Biochemist: The target is a Fido domain-containing protein: MTLEESFLVITAVHGGNPLDYVRDTVLLQSALDRPTATLFGRDAYPDVYAKGAALLHSLLRNHALLDGNKRTGWIICALFFRLNGYEEHYDEDAMFDTILAIAEGELQEVGDIAQRLSVWFTPVVRG

The starting antibody Fv, numbered sequentially along each chain, is: VH: QVQLVQSGAEVKKPGASVKVSCKAFGYTLTDHTMHWVRQAPGQGLEWVGWIIPKLGIANYAQKFQGRVTMTRDTSISTAYMELSRLRSDDTAVYYCARLNILNQAFDIWGQGTMVTVSS VL: DIQMTQSPSSVSASVGDRVTIACRASESVKNYLNWYQQRPGKAPQLLIYAASTLQSGVPSRFSGSGSGTDFTLTINSLQPEDFATYYCQQGSKIPLTFGGGTKLEIK

This is the structural model for those sequences.
């Protein structure tokens, strides 16, 4: 997902100017680039859940979004999964608790975050 | 020249469906959101919903949920709106409109497509 | 949803007159208030965005003012081509909503 794509999403969901929800566009770009990060010439996050977890962790921890915009971070993460051919099945209270745990530093590891995301996002199955 | 060109007028029976097309010229369809707005004869403007053509994601006004589908074909720079289970009070001119995301204004409108629903 | 109220619903005026049209939002829309002109049988056209900024190609006799909840469109020195219906629209929150329209009739 590009910076421009995130702006389209923010305006479509909220209205108004996307910059009303973004504190730092450089940090937002950095978070959006996490899924494509490489280490030693290979993907740093080799599966979609690891990629999504890295994205969500960066969005909630690097302060790219204005305080109180944790839901915007989740929406961007959910759309990342949808663009990768996944559908969402989540309980909103459990989702909110996970967002807070990441934002407060209680859930830090990409692998642990990925495991929680795998409950809520599953591949779209051609039926 | 930047413009949106819509498909022609349609006459439908109650219970049928209609699909309206909106082709973009002079700009990149995927750089903007596309909205659909309708206007019943002699009435004001009513927002139907939006699509993000780059992502294929749409959202609809509550009164149209379950009856409207918005899609696009980016290879031919075209957006679509399909309305099903038509009723006589769906008779209206249907417009596609490009949203400028910086000011949330509709800066380019299609010419409109008249959809008439009559028994 | 943000409700947009326009007044008057119609107005008759002569060429050369100054006409004002009011638009009120049910809650603050900041400056995300846009004005459209719709001539009979035509699509709406953007006149003013961000409350007061003229769209490219719009004559300077059109002006917009206001912020928050109360907005005004003014047409100075009315011309025959200004015979149309005018709509305000808020862009502050989804769903985007329109005023009921003001029909301008030229005597």
């Amino acid at each position: 997902m590009t910076l421009e794509e995130s702006f389209l999403v923010i305006t479509a969901v909220h209205g108004g100017n996307p910059l009303d929800y973004v504190r730092d566009t450089v940090l937002l770009q950095s978070a959006l680039d996490r899924p494509t990060a490489t280490l030693f010439g290979r993907d740093a996050y080799p599966d979609v859940y690891a990629k999504g977890a890295a994205l969500l962790h960066s969005l909630l921890r690097n302060h790219a979004l204005l305080d109180g915009n944790k839901r915007t971070g989740w929406i961007i993460c959910a759309l990342f999964f949808r663009l990768n051919g996944y559908e969402e099945h989540y309980d909103e209270d459990a989702m909110f608790d996970t967002i807070l745990a990441i934002a407060e530093g209680e859930l830090q590891e990409v692998g642990d975050i990925a495991q929680r995301l795998s409950v809520w996002f599953t591949p779209v199955v051609r039926g | 020249q930047v413009q949106l060109v819509q498909s022609g007028a349609e006459v439908k029976k109650p219970g049928a469906s209609v699909k309206v097309s909106c082709k973009a010229f002079g700009y990149t369809l995927t750089d903007h959101t596309m909205h659909w707005v309708r206007q019943a004869p002699g009435q004001g403007l009513e927002w139907v919903g939006w699509i993000i053509p780059k992502l294929g994601i749409a959202n609809y006004a509550q009164k149209f949920q379950g009856r409207v589908t918005m899609t696009r074909d980016t290879s031919i720079s075209t957006a679509y709106m399909e309305l099903s289970r038509l009723r006589s009070d769906d008779t209206a001119v249907y417009y596609c409109a490009r949203l400028n995301i910086l000011n949330q204004a509709f800066d380019i409108w299609g010419q409109g497509t008249m959809v008439t629903v009559s028994s | 949803d943000i409700q947009m109220t326009q007044s008057p619903s119609s107005v008759s005026a002569s060429v050369g007159d100054r006409v004002t049209i009011a638009c009120r939002a049910s809650e603050s829309v900041k400056n995300y208030l846009n004005w459209y002109q719709q001539r009979p049988g035509k699509a709406p056209q953007l006149l003013i965005y961000a409350a007061s900024t003229l769209q490219s190609g719009v004559p300077s006799r059109f002006s917009g003012s206001g912020s928050g909840t109360d907005f005004t469109l003014t047409i100075n020195s009315l011309q025959p081509e200004d015979f149309a219906t005018y709509y305000c629209q808020q862009g502050s929150k989804i769903p985007l909503t329109f005023g009921g329209g003001t029909k301008l009739e030229i005597k």

Structural biologist: All structures and effects on binding here are computed predictions, not measurements.

Biochemist: Does the VH Thr30Val + Leu55Pro variant lose or gain affinity relative to the start?

Structural biologist: It is predicted to lose a great deal. VH Thr30 only grazes target Leu8, while VH Leu55 rests against target Glu5 and Leu83. The variant cannot be placed reliably. Proline may remove that packing or distort CDR-H2, but neither substitution is tested alone.

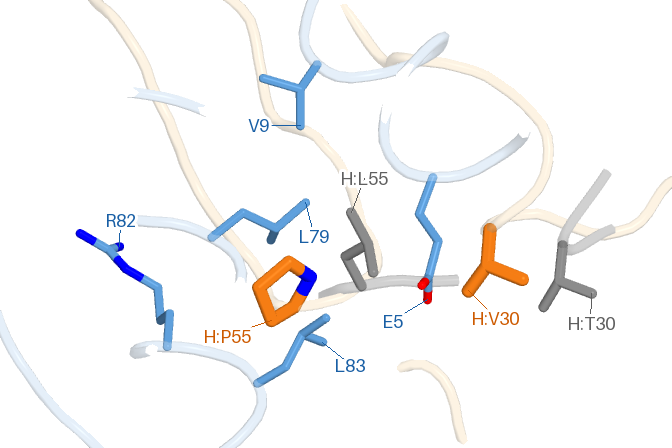
VH Thr30Val + Leu55Pro near target Glu5, Leu79 and Leu83, with old side chains gray, new ones orange and target residues blue. The close-ups each come from a single predicted structure, whose polar contacts are dashed; the description keeps to bonds found in a majority of the models.

Biochemist: Would VH Leu102Ile + VL Gly91Met bind less well than the start?

Structural biologist: Yes, far less well in the prediction. VH Leu102 hardly reaches target Asn17, and VL Gly91 shares a backbone hydrogen bond with target Gly16. No dependable binding arrangement emerges for the variant, so the cause is unclear.

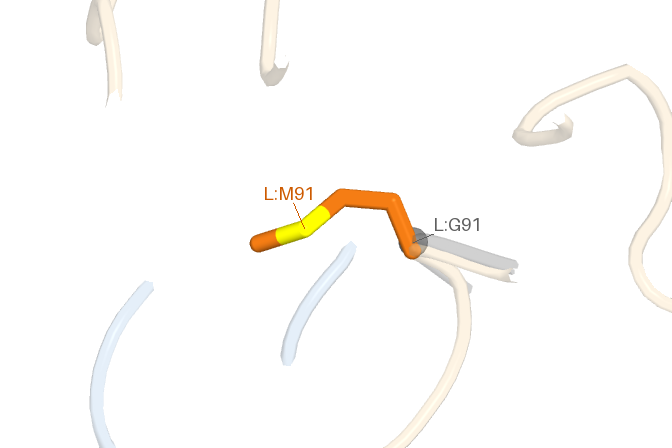
VL Gly91Met, with the variant overlaid on the earlier design's pose.

Biochemist: Can VH Asp31Glu + Ile57Phe be regarded as beneficial?

Structural biologist: No, it is predicted to be inconsequential. VH Glu31 keeps aspartate's marginal contact with target Leu8 and also brushes Glu4. VH Phe57 lies against target Leu79 and Arg82 as isoleucine does, suggesting that this patch accepts different hydrophobic shapes.

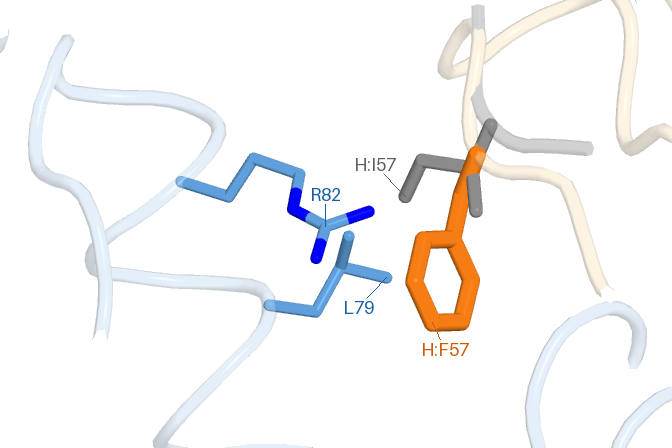
VH Ile57Phe beside target Leu79 and Arg82.

Biochemist: True or false: with VH Ile52Tyr, the antibody no longer binds as well as the start.

Structural biologist: True, predicted binding is weaker. VH Ile52 sits against Leu8, Val9 and Ala12, a nonpolar face of a target helix. With tyrosine the placement becomes uncertain, perhaps because its large ring and hydroxyl fit that face poorly.

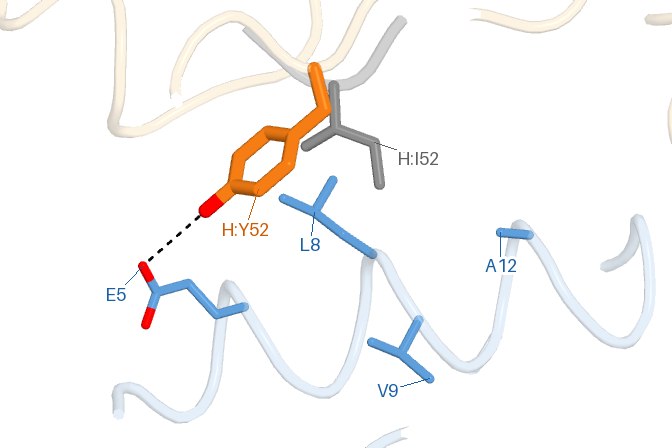
VH Ile52Tyr with target Glu5, Leu8, Val9 and Ala12.

Biochemist: What would you expect VL Ile94Val to do to binding, if anything?

Structural biologist: Probably strengthen it, and this variant becomes the current lead. In CDR-L3, isoleucine contacts target Ala12 and Val13. Valine instead meets Val13 and His14, forming a backbone hydrogen bond with the latter. Being one carbon smaller may let the two backbones approach.

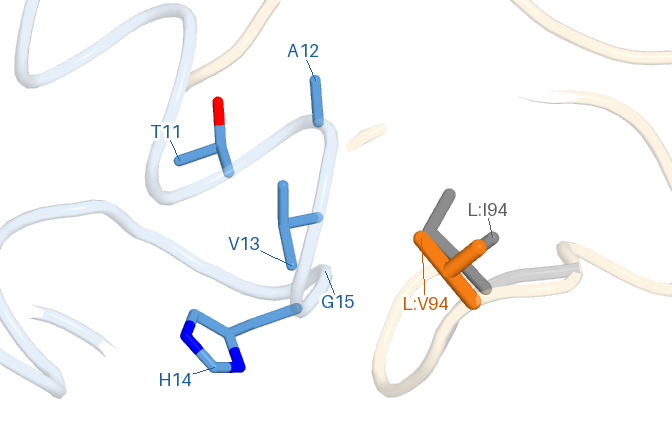
VL Ile94Val beside target Ala12, Val13 and His14.

Biochemist: Does VL Gly91Asn improve binding?

Structural biologist: No, it makes predicted binding worse. The backbone bond to target Gly16 survives, but VL Tyr32 loses its hydrogen bond to the backbone of target Asn17. Asparagine adds no contact and may disturb its neighbours at this target loop.

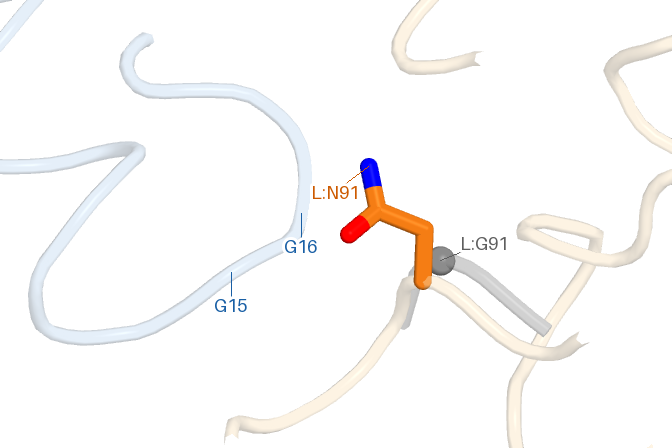
VL Gly91Asn near target Gly15 and Gly16.

Biochemist: Does VL Val94Thr lose or gain affinity relative to the current lead?

Structural biologist: It loses predicted affinity. Threonine keeps valine's contacts with target Val13 and His14 and even adds a hydrogen bond to the Val13 backbone, so the contacts don't explain the loss. Possibly, stripping water from the hydroxyl costs more than the new bond repays.

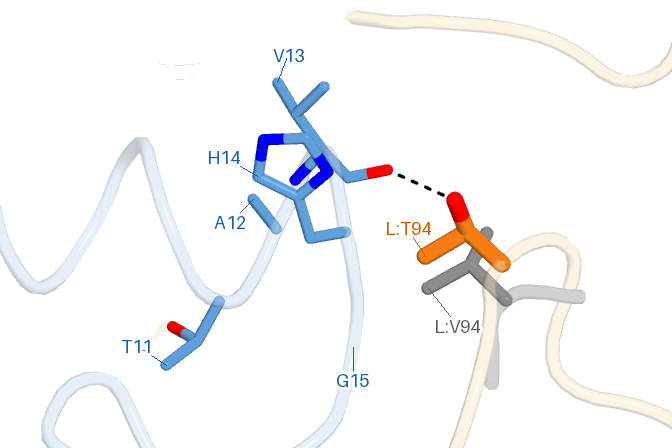
VL Val94Thr beside target Val13 and His14.

Biochemist: Would VH Thr33Ile + Ile57Val bind less well than the current lead?

Structural biologist: No, it is expected to bind better, and both substitutions carry forward. VH Thr33 only skims target Leu8, whereas isoleucine settles against Leu8 and Ala12. VH Val57 retains target Leu79 and Arg82 and adds Leu83, while VH Gln104 gains a hydrogen bond to target Thr11. Fuller hydrophobic packing plausibly helps, though neither substitution can take sole credit.

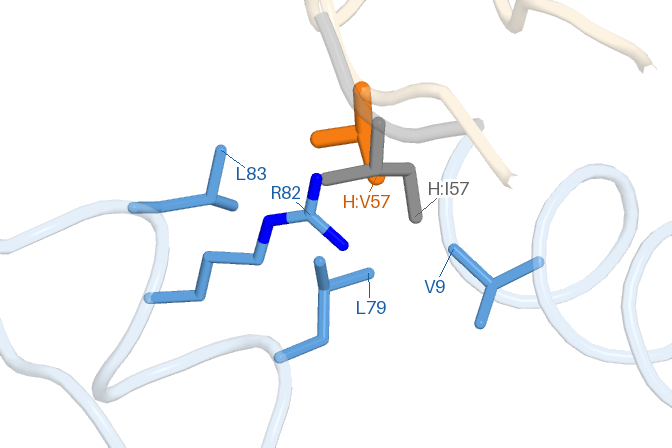
VH Ile57Val with target Val9, Leu79, Arg82 and Leu83.

Biochemist: Is VH Val57Gly beneficial for engaging the target?

Structural biologist: No, it is predicted to be severely detrimental. Valine covers target Leu79, Arg82 and Leu83, while glycine makes no lasting contact. VH Ile33 picks up target Thr11, but that apparently cannot offset a bare patch and perhaps a floppier loop.

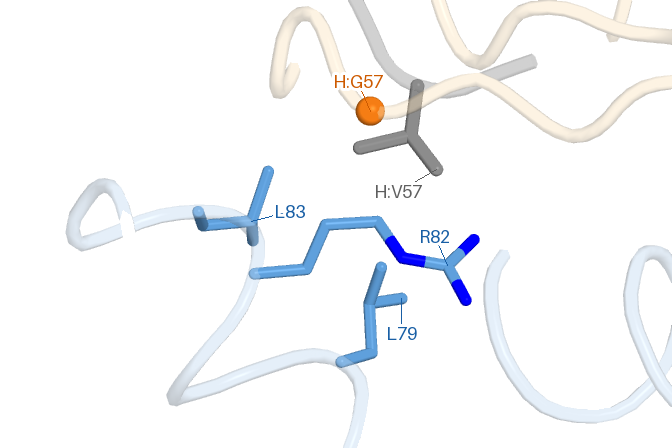
VH Val57Gly opposite target Leu79, Arg82 and Leu83.

Biochemist: True or false: VH Asp31Thr binds less well than the current lead.

Structural biologist: False; modelled binding is about the same, so the lead keeps aspartate. Either residue merely brushes target Leu8, which suggests a peripheral position where charge matters little.

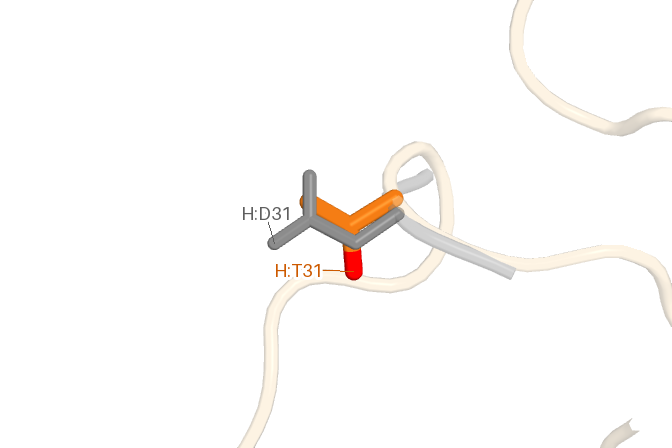
The VH Asp31Thr substitution in close-up.

Biochemist: What do you expect VH Lys54Tyr to do to binding strength?

Structural biologist: Probably weaken it greatly. Tyrosine lies against target Glu5 as lysine does and adds a hydrogen bond to it. However, VH Trp50 loses its packing with target Val13, and the VH Ala58 backbone loses its hydrogen bond to target Arg82. The ring may displace CDR-H2, and removing a positive charge near glutamate could also hurt.

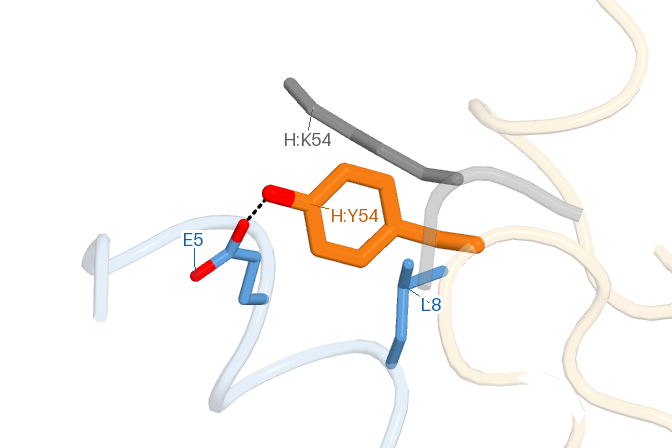
VH Lys54Tyr beside target Glu5 and Leu8.

Biochemist: Does VH Ile52Asn + Leu102Asn improve binding?

Structural biologist: No, predicted binding is far worse, with no trustworthy placement. VH Ile52 covers target Leu8, Val9 and Ala12, whereas VH Leu102 scarcely meets target Asn17. A polar amide on the nonpolar helix face is the likelier culprit, but the pairing leaves that unresolved.

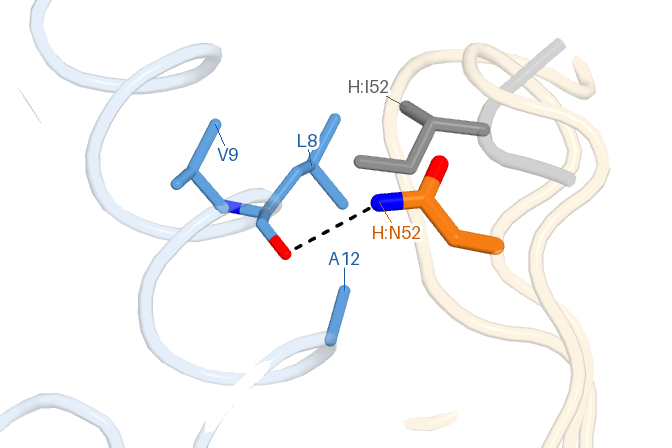
VH Ile52Asn with target Leu8, Val9 and Ala12.

Biochemist: Does VH Ala58His lose or gain affinity?

Structural biologist: Neither, by the prediction, and the lead stands. Alanine's backbone hydrogen bond to target Arg82 gives way to a glancing contact, and VH Val57 loses target Leu79. Those particular interactions seem dispensable here.

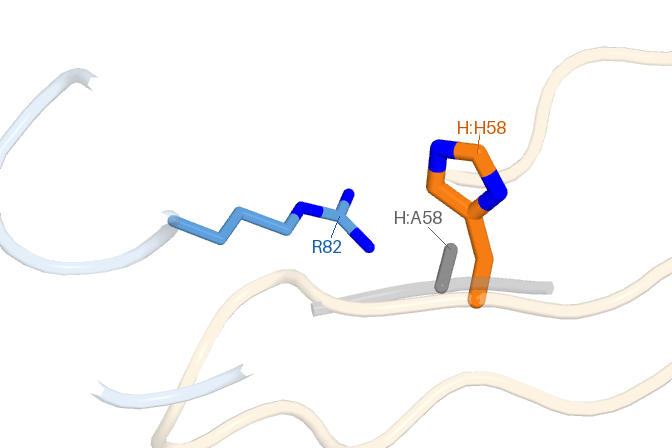
VH Ala58His next to target Arg82.

Biochemist: Would VH Ile101Thr bind less well than the current lead?

Structural biologist: No, about as well in the model, and isoleucine stays. This CDR-H3 residue contacts target Leu8 and Thr11, and threonine keeps only Thr11. VH Gln104 loses its hydrogen bond to target Thr11, but VH Ile33 gains packing there, which may compensate.

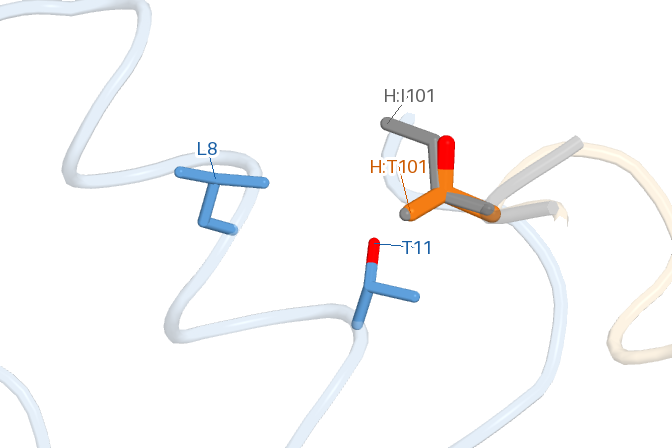
VH Ile101Thr beside target Leu8 and Thr11.

Biochemist: Can VL Gly91Gln be regarded as beneficial?

Structural biologist: Yes, it is predicted to help, and it joins the current lead. Its backbone bond to target Gly16 persists. VH Ile101 gains target Phe7 and Pro18, VH Gln104 trades target Gly15 for Asn17, and VL Ser92 loses its backbone bond to target Gly16. Glutamine may act indirectly by repositioning CDR-H3. Since asparagine fares worse here, as does methionine in a pair, simply adding bulk is not enough.

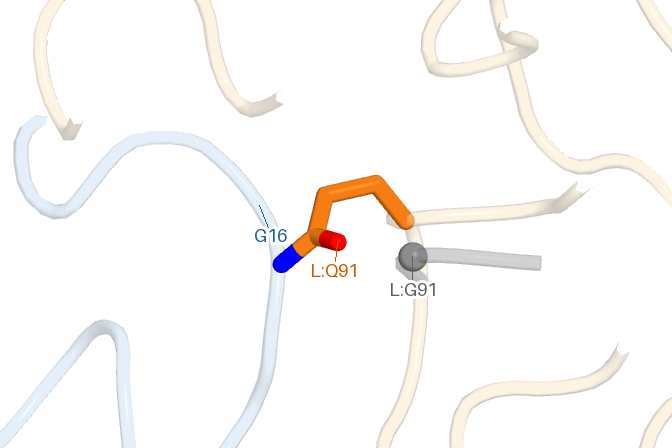
VL Gly91Gln next to target Gly16.

Biochemist: True or false: with VH Ile33Val + VL Tyr32Phe, binding falls short of the current lead.

Structural biologist: True, it is predicted to fall far short. VH Val33 keeps target Ala12 but loses Leu8 and Thr11. VL Phe32 still lies against target Gly16 and Asn17 but lacks tyrosine's hydrogen bonds to Asp20 and the Asn17 backbone, and its packing with Asp20. VL Lys30 loses its salt bridge to target Asp20 and VL Val94 loses target His14, although VH Lys54 gains target Leu8. The missing hydroxyl, the shorter side chain or both could be responsible.

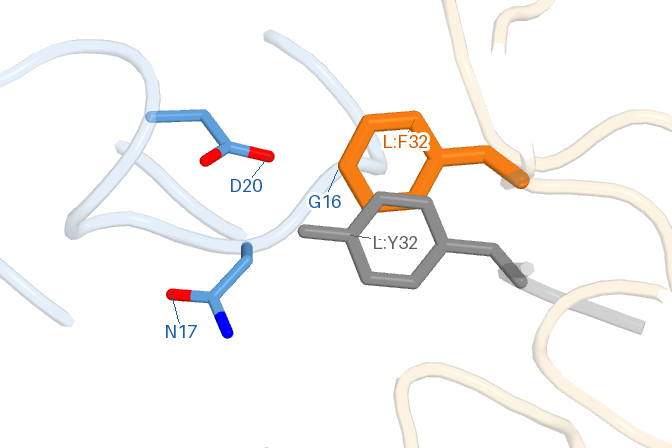
VL Tyr32Phe with target Gly16, Asn17 and Asp20.

Biochemist: Which design is best overall?

Structural biologist: The one carrying VH Thr33Ile + Ile57Val and VL Gly91Gln + Ile94Val. It is predicted to bind far better than the start, with moderate confidence in its interface: VH: QVQLVQSGAEVKKPGASVKVSCKAFGYTLTDHIMHWVRQAPGQGLEWVGWIIPKLGVANYAQKFQGRVTMTRDTSISTAYMELSRLRSDDTAVYYCARLNILNQAFDIWGQGTMVTVSS VL: DIQMTQSPSSVSASVGDRVTIACRASESVKNYLNWYQQRPGKAPQLLIYAASTLQSGVPSRFSGSGSGTDFTLTINSLQPEDFATYYCQQQSKVPLTFGGGTKLEIK

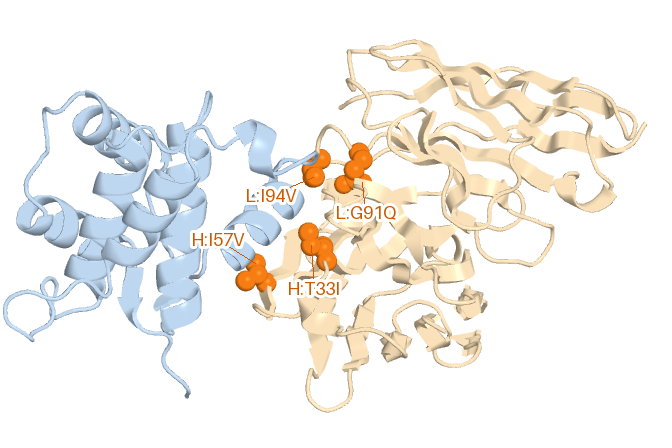
The final complex, with the target pale blue, the binder pale orange and side chains that differ from the start as orange spheres.

Biochemist: What does this target want from a binder?

Structural biologist: The predictions favor aliphatic side chains against its helices: isoleucine at VH 33 and 52 around target Leu8 and Ala12, leucine at VH 55 by target Leu83, and a hydrophobic residue such as valine at VH 57 by target Leu79 and Arg82. VH Trp50 hydrogen-bonds to the backbone of target Ala12, VH Lys54 meets target Glu5, and small, nonpolar VL Val94 suits target Val13 and His14.

From target Gly16 to Asp20, the favored partners are polar: VL Tyr32, VL Lys30 and VH Gln104, supported by glutamine at VL 91. VH 31, 58 and 101 tolerate the substitutions tried.

The predictions disfavor glycine at VH 57, tyrosine at VH 52 or 54, threonine at VL 94 and asparagine at VL 91. Paired substitutions also cast doubt on proline at VH 55, asparagine at VH 52, methionine at VL 91 and trimming VH Ile33 or VL Tyr32. An extra hydrogen bond does not by itself mean better predicted binding.